Side-chain replacements in a minibinder against an HTH merR-type domain-containing protein

The target was a bacterial HTH merR-type domain-containing protein.

Target sequence: MQRSQAAQENIEGVYIISVAARILEMHPQTLRKYERVGLVRPSRTVGMLRLYSEEDVARLRLIKHLVGDLGLNLAGVQLALGLFNRLVQMKARVRTLKGDELKHSLSGSIDDMLELLHARLR

Starting binder: DSSEELMRIFGLSREQFERSKELIRAFNEAVENGESLEEALREALEEAIRRSEKGSIYDALNELVPVIIAVAARASQ

Predicted structure:
Amino acid sequence: MQRSQAAQENIEGVYIISVAARILEMHPQTLRKYERVGLVRPSRTVGMLRLYSEEDVARLRLIKHLVGDLGLNLAGVQLALGLFNRLVQMKARVRTLKGDELKHSLSGSIDDMLELLHARLR
Amino acid sequence: DSSEELMRIFGLSREQFERSKELIRAFNEAVENGESLEEALREALEEAIRRSEKGSIYDALNELVPVIIAVAARASQ
């Protein structure tokens, strides 16, 4: 029981594609498209069933907002998500690093973000 | 623009949101003055980090979310 509780604290609820699509008010084919182009990567069971985590659903809500409300095309969404991923990594570094090590890590993260932008603009 | 929806999605406080507006204005001015998107993004990232107080760098990074969206929107036009 305690092992199950600890595992549950580290693993959020999961949703099959029909439930995730209903929750997000999106067509399942749109979710498949986003997986195909790499915007989301749900877990798979041995039987190849897609399982969307709470984090996957939150990411898909952001994608829906970027496309639907802000009008970004797929390239813009890909760039935004790539930059957000680096930002999340920077925030994790703030929690674990200090002093010069942190400054070095943040500087490297900035360079990585600029490289992502530069590659898109070529 | 839709920055209030982003506050909800990313859990930004009102104070963080107001500071993000300052970063976006500075970013937009830099681009309008002829800086590249790379230069303007670098300046925004460095300013957010520089302005953070002890123990607040984590929160200052949240202020960059709207800037990242603005960059992505301009780069994908």
């Amino acid at each position: 029981m305690q092992r199950s509780q600890a595992a549950q604290e580290n693993i959020e609820g999961v949703y099959i594609i029909s439930v995730a699509a209903r929750i997000l008010e999106m067509h399942p084919q749109t979710l498949r498209k986003y997986e195909r182009v790499g915007l989301v990567r749900p877990s798979r069971t041995v039987g190849m069933l897609r399982l969307y985590s709470e984090e996957d659903v939150a990411r898909l809500r952001l994608i829906k907002h970027l496309v639907g409300d802000l009008g970004l095309n797929l390239a813009g969404v890909q760039l935004a998500l790539g930059l957000f991923n680096r930002l999340v990594q920077m925030k994790a570094r703030v929690r674990t690093l200090k002093g010069d090590e942190l400054k070095h890590s943040l500087s490297g993260s900035i360079d990585d973000m600029l490289e992502l932008l530069h590659a898109r603009l070529r | 623009d839709s920055s209030e929806e982003l506050m909800r999605i990313f859990g930004l406080s009102r104070e963080q949101f107001e500071r993000s507006k300052e970063l976006i204005r500075a970013f937009n001015e830099a681009v309008e003055n002829g800086e590249s998107l790379e230069e303007a993004l670098r300046e925004a990232l460095e300013e957010a980090i520089r302005r953070s107080e002890k123990g607040s760098i984590y929160d200052a990074l949240n202020e960059l979310v709207p800037v990242i969206i603005a960059v992505a929107a301009r780069a994908s036009q």

Every structure and binding effect described here was predicted by computation, not measured.

1. The first variant carried I9→Y + E38→D + L41→I + Y58→E. Binder I9 (helix 1) had touched target H65, E38 and L41 (helix 3) had met target L114, L117 and H118, and Y58 (helix 4) had rested against target K91 and R95. The variant showed reduced predicted binding, so the starting design remained the current lead. Y9 shifted to target A58, R59 and L62, while E58 formed a salt bridge with R95. The shorter D38 kept its hydrogen bond to H118 but lost L117, which may have contributed.

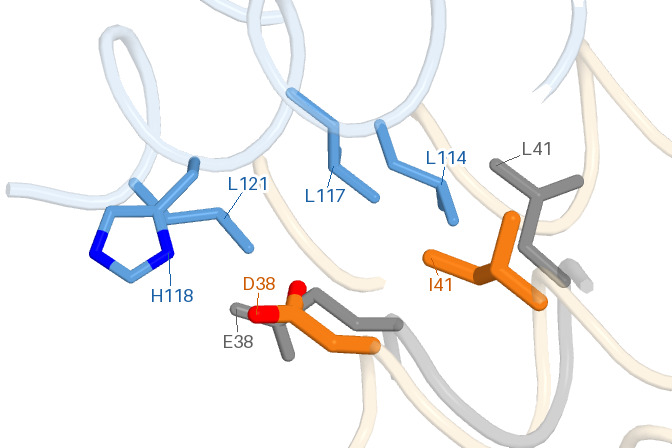
E38→D and L41→I near target L114, L117, H118 and L121, with old side chains gray, new ones orange and target residues blue. Each close-up shows one of several predicted models, with close polar atoms joined by dashes; the text counts only contacts that most of the models share.

2. In L6→N + F10→N + L45→V + V71→F, the original residues had contacted target H65 (L6), L62 and F84 (F10), I110 and M113 (L45), and L117 (V71). For this variant, modelled binding deteriorated sharply. Neither asparagine held a steady contact, V45 reached only I110, and F71 moved to target L79 and L83. Making helix 1 more polar while crowding helix 4 may have disturbed the fit.

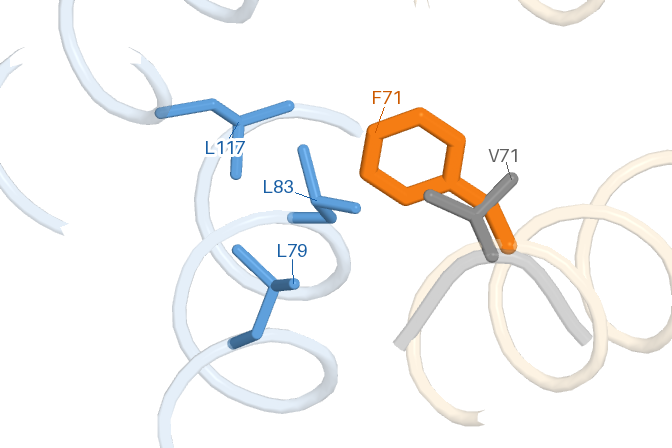
V71→F with target L79, L83 and L117.

3. Next came L37→A + R42→E + I68→R + S76→G. In helix 3, L37 had touched target L121 and R42 had paired with target D111. In helix 4, I68 had nestled among target L83, F84, L87 and M113, and S76 had made a backbone hydrogen bond with target N73. The variant showed far poorer predicted binding, and no reliable complex emerged. Plausibly, E42 repelled D111 and R68 brought charge into a hydrophobic patch.

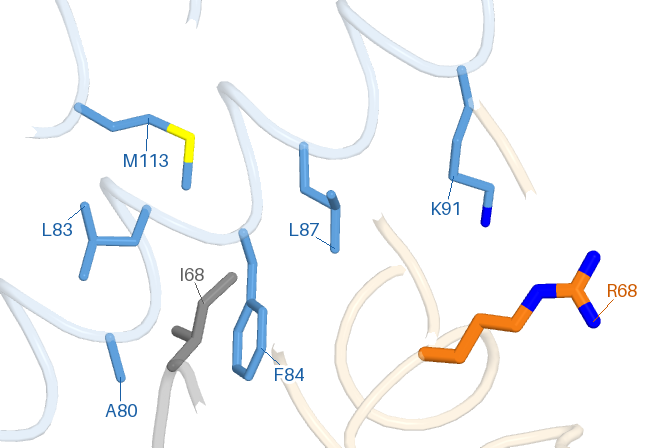
I68→R, laid onto the earlier design's pose, with target L83, F84, L87 and M113.

4. E5→Y + L45→E + N62→G + I68→F altered binder residues that had met target H65, I110 and M113, K91, and the patch around F84, respectively. The computed verdict on binding was that it had worsened greatly. The binder could not be placed with confidence. A charge facing I110, a helix-weakening glycine and a bulky ring at position 68 were all possible causes.

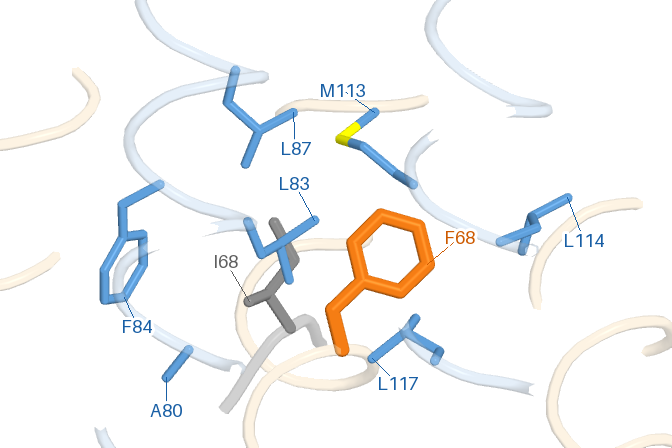
I68→F with target L83, F84, L87 and M113.

5. L45→V + Y58→E replaced the leucine facing target I110 and M113 and the tyrosine lying against target K91 and R95. According to the prediction, this variant bound better than the current lead, and both replacements were carried forward. V45 retained I110, while E58 kept K91 and gained a salt bridge to R95. An acid probably suited these basic neighbours, although neither replacement was tested alone.

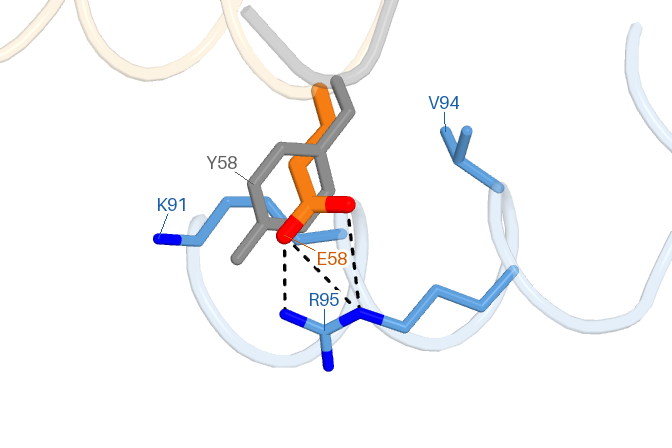
Y58→E with target K91, V94 and R95.

6. In D1→E + F10→I + L64→V + V71→I, the N-terminal D1 had lacked a steady partner, F10 had touched target L62 and F84, L64 (helix 4) had grazed target L87, and V71 had met target L117. The variant showed reduced binding in the model. I10 lost its partners, V64 engaged L87 and I71 kept L117. Binder I69 also lost target L70, hinting at a shifted helix 4, but no single cause stood out.

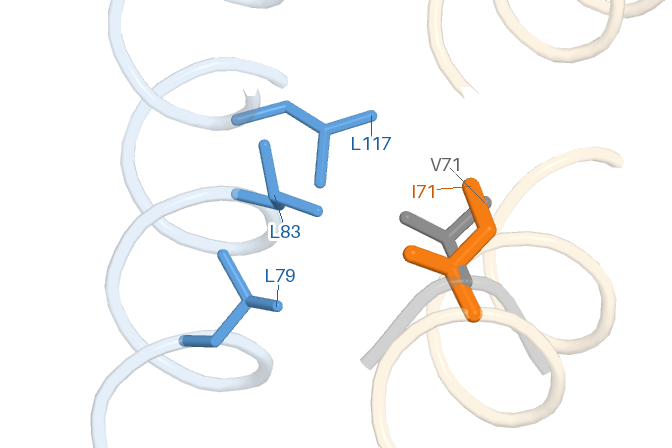
V71→I with target L79, L83 and L117.

7. V45→Y + I57→L changed the binder residues facing target I110 and, from helix 4, target V94. For this variant, predicted binding persisted essentially unchanged, and the current lead was kept. L57 still touched V94. Y45 added target M90 and a hydrogen bond to the L106 backbone, but binder I49 lost L106 and R42 lost I110, so gains and losses may have cancelled.

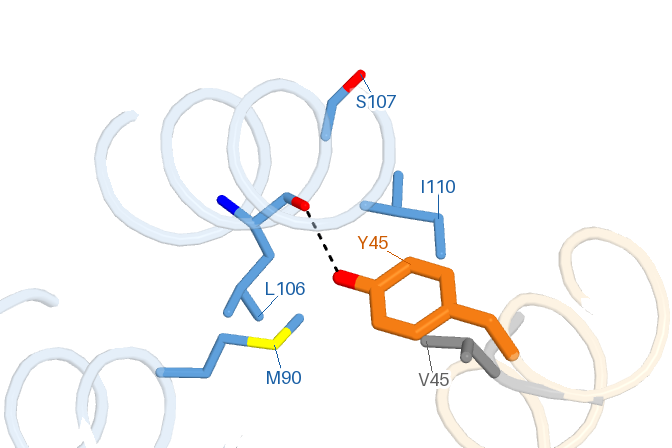
V45→Y with target M90, L106, S107 and I110.

8. Before V45→W + E58→Q + N62→L + I68→W, V45 had touched target I110, E58 had paired with target R95, N62 had hydrogen-bonded to target K91, and I68 had occupied the hydrophobic patch. The variant showed much poorer modelled binding. W45 reached further, but both polar links disappeared. W68 lost F84 and M113, and binder V65 also left F84, suggesting that tryptophan was too large at position 68.

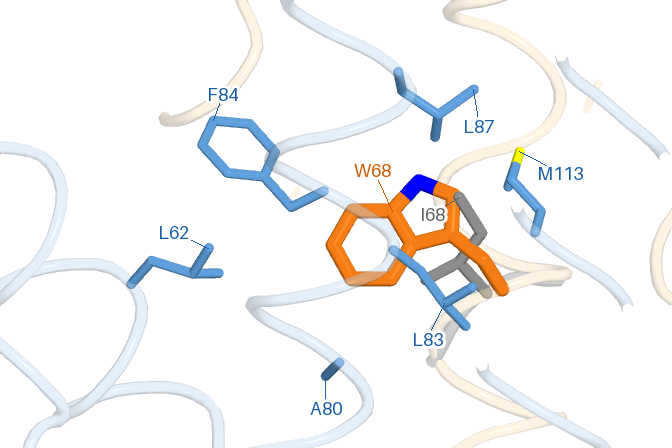
I68→W with target L83, F84, L87 and M113.

9. R42→I + L61→F replaced the arginine that bridged to target D111 and lay along I110 and L114, together with a helix 4 leucine touching target L87, M90 and K91. The predicted verdict was that binding had worsened severely. F61 kept its partners and added V94, whereas I42 retained only L114. Losing the salt bridge was a likely cost, though the larger ring may also have fitted badly.

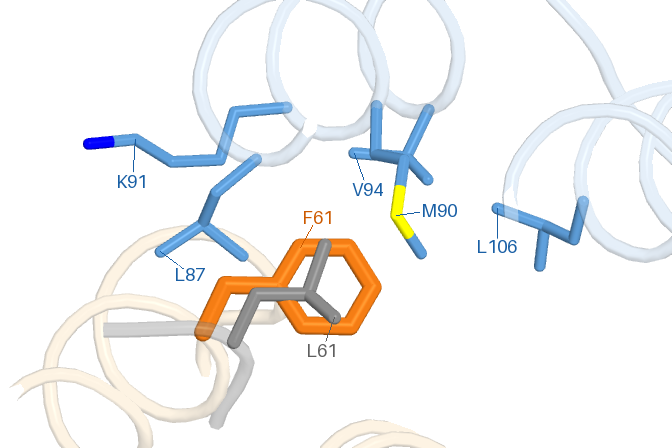
L61→F with target L87, M90, K91 and V94.

10. E38→Y + E58→Q + I68→V + A72→N changed the binder's partners for target H118, R95 and the F84 patch, along with a helix 4 alanine set against target G76, L79 and A80. According to the prediction, the variant bound far worse than the current lead. With no dependable pose, the cause remained uncertain. Two acids were gone, and asparagine may have been too large and polar for the alanine's niche.

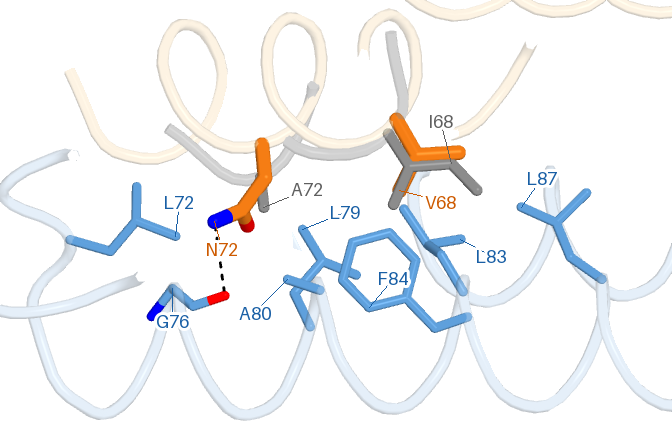
A72→N and I68→V with target G76, L79, A80, L83, F84 and L87.

11. In F10→I + E46→A + I68→E + S76→D, F10 had touched target L62 and F84, E46 (helix 3) had brushed target I110, I68 had filled its patch, and S76 had hydrogen-bonded to target N73. The variant showed greatly reduced predicted binding. I10 and A46 had no steady partners, while D76 gained a salt bridge to target R120. E68 hydrogen-bonded to the F84 backbone, but burying its charge among L83, L87 and M113 was probably costly.

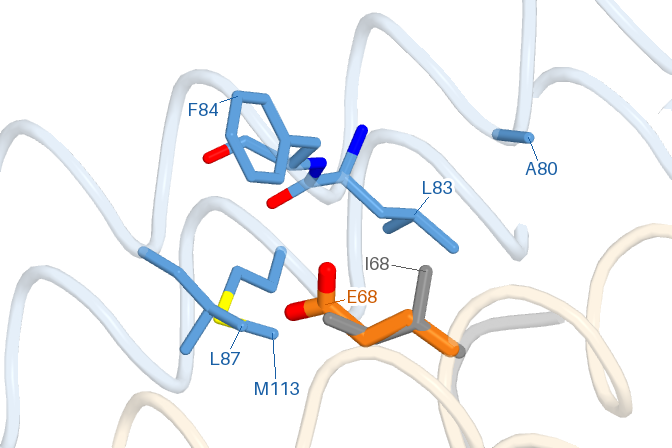
I68→E with target L83, F84, L87 and M113.

12. F10→A + A73→E removed the ring touching target L62 and F84 and enlarged a helix 4 residue that had only skimmed target L72. For this variant, computed binding stayed about level, and it was not adopted. A10 made no steady contact, E73 reached target L70, and binder R8 and I9 met target R61. F10 thus appeared dispensable, unless these new contacts compensated.

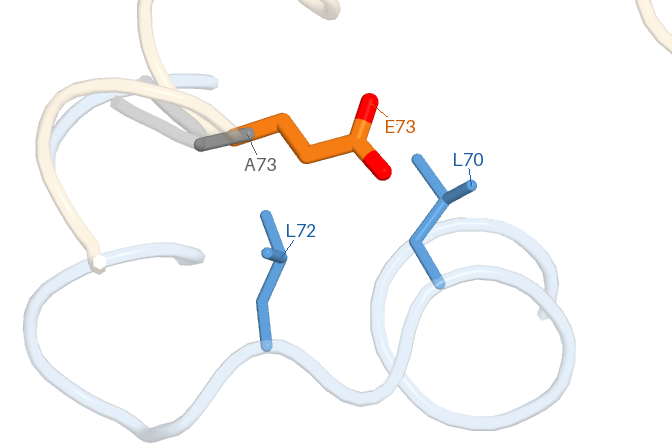
A73→E with target L70 and L72.

13. In S2→N + I9→L + N62→S + A73→K, S2 (helix 1) had grazed target H65, I9 had touched target L62 and H65, N62 had bonded to target K91, and A73 had skimmed target L72. The variant showed better predicted binding and became the current lead, with all four replacements retained. L9 and S62 preserved the old contacts, and N2 reached target D69. K73 lay against L72 and hydrogen-bonded to the L70 backbone, while binder S76 and Q77 gained bonds to the backbone of target G76 and G71. Firmer anchoring around this target loop may have helped.

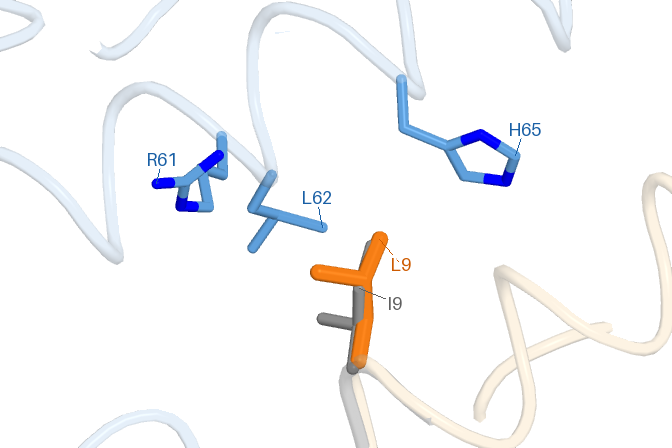
I9→L with target R61, L62 and H65.

14. I68→L + I69→V altered adjacent helix 4 residues, one in the patch of target L83, F84, L87 and M113, the other touching target L66, L70 and F84. The modelled verdict was that binding held steady, and the current lead stayed. L68 kept every partner, presumably because leucine matches isoleucine in size and hydrophobicity. V69 lost L70, which binder L6 picked up.

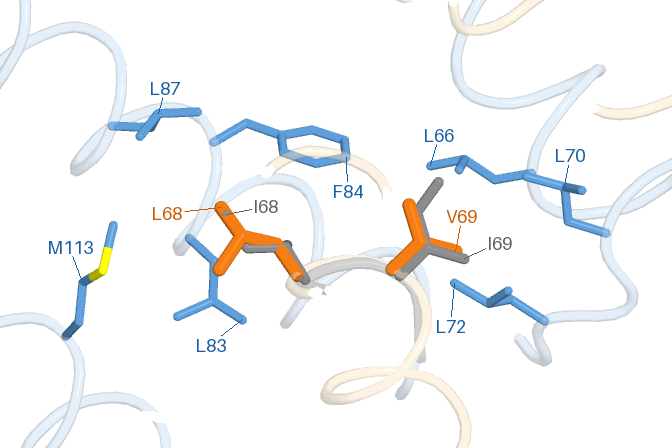
I68→L and I69→V with target L66, L70, L83, F84, L87 and M113.

15. Before N2→E + E46→S + I49→V + L64→F, N2 had touched target D69, I49 (helix 3) had met target L106, and E46 and L64 had grazed target I110 and L87. According to the prediction, the variant bound much worse than the current lead. E2 lay beside the like-charged D69, S46 had no steady partner, V49 kept L106, and F64 reached target M113. Binder R42 lost its bridge to D111, perhaps because the new ring displaced helix 3.

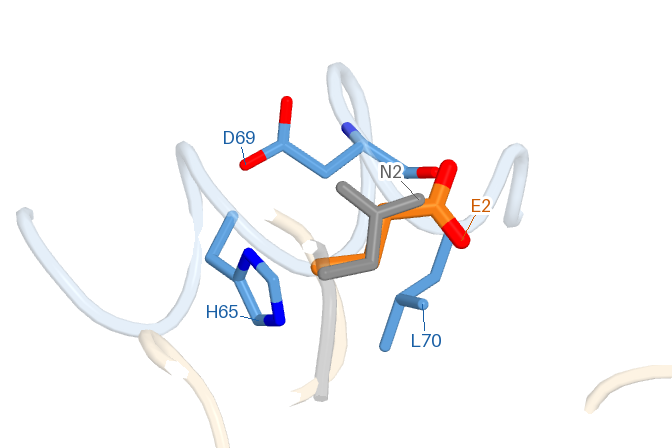
N2→E with target H65, D69 and L70.

16. In R8→Q + E38→R + L41→M + L61→Y, R8 (helix 1) had lacked a steady partner, E38 had met target L117 and H118, L41 had touched target L114, and L61 had contacted target L87, M90 and K91. The variant showed sharply reduced computed binding. M41 added L117, but R38 lost the H118 hydrogen bond, Y61 lost M90, and binder S62 no longer bonded to K91. Both R38 and Y61 may have been too large.

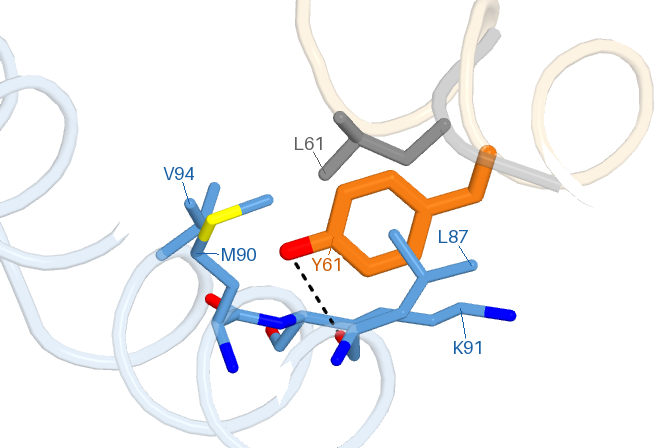
L61→Y with target L87, M90, K91 and V94.

17. F10→L + V45→I + E58→K + L64→E changed binder residues that had touched target L62 and F84, touched I110, paired with R95, and grazed L87, respectively. For this variant, predicted binding deteriorated. I45 kept I110, while L10 and E64 had no steady contacts. K58 lost the salt bridge and set a positive charge beside target K91 and R95, a likely penalty.

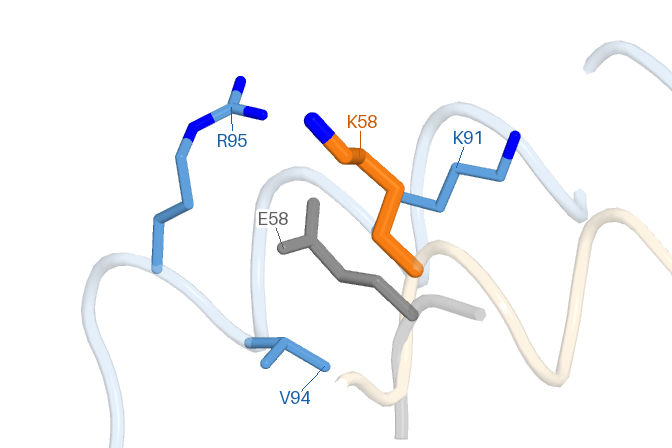
E58→K with target K91, V94 and R95.

18. R8→D + E38→R + L41→A + E58→Y replaced the unengaged R8, the helix 3 pair facing target L114, L117 and H118, and the acid paired with target R95. The variant showed far poorer binding in the model. R38 and A41 only brushed the target, Y58 touched K91 and R95 without a salt bridge, and binder R42 lost its bridge to D111. Helix 3 had probably loosened.

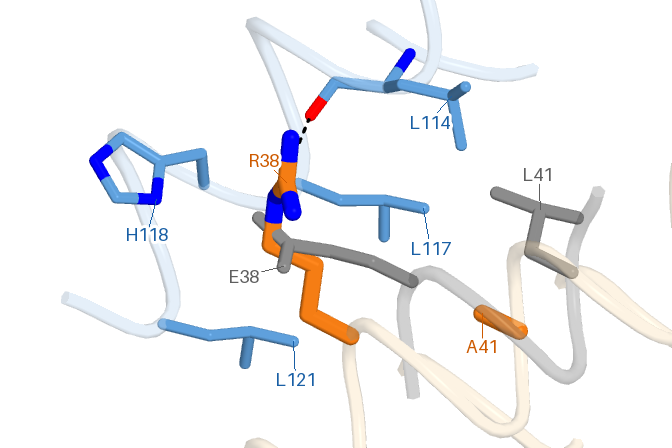
E38→R and L41→A with target L114, L117, H118 and L121.

19. I68→L + Q77→M changed the residue in the hydrophobic patch and the C-terminal glutamine, which had hydrogen-bonded to the backbone of target G71 and N73. The predicted verdict was that binding remained about the same, and the current lead was retained. L68 again preserved its contacts. M77 had no steady partner, suggesting that the terminal hydrogen bonds contributed little.

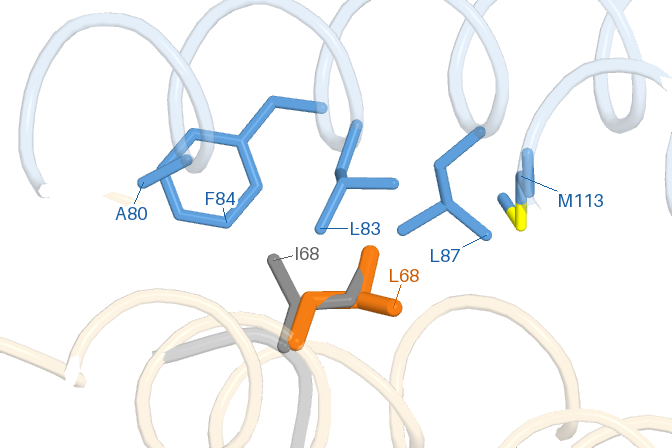
I68→L with target L83, F84, L87 and M113.

The best design overall was variant 13, which carried S2→N + I9→L + L45→V + Y58→E + N62→S + A73→K and was predicted to bind better than the start.

Final binder: DNSEELMRLFGLSREQFERSKELIRAFNEAVENGESLEEALREAVEEAIRRSEKGSIEDALSELVPVIIAVAKRASQ

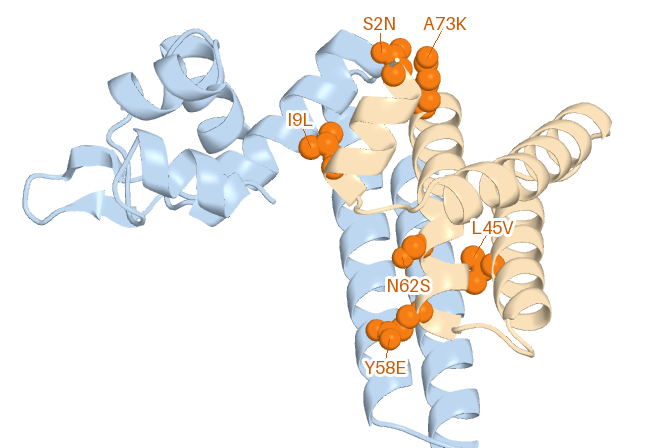
The final complex, with the target pale blue, the binder pale orange and side chains that differ from the start as orange spheres.

Because replacements always came in groups, the preferences of individual positions remain inferences. The predictions favored a hydrophobic face on binder helix 4: isoleucine or leucine at 68 against target L83, F84, L87 and M113, leucine at 61 against L87 and M90, and a small alanine at 72 against G76, L79 and A80. V65 and I69 completed this face, while L41 and V45 in helix 3 covered target L114 and I110.

Around that core, the predictions favored complementary polar residues: E38 for target H118, R42 for D111, E58 for K91 and R95, and perhaps K73 for the L70 backbone. Binder positions 10 and 77 appeared more forgiving, and 45 tolerated tyrosine. The changes to avoid, all seen in variants with weaker predicted binding, were charged or aromatic residues at 68, aromatic rings at 61, replacement of E38 or R42, and like charges facing target D69, D111 or R95.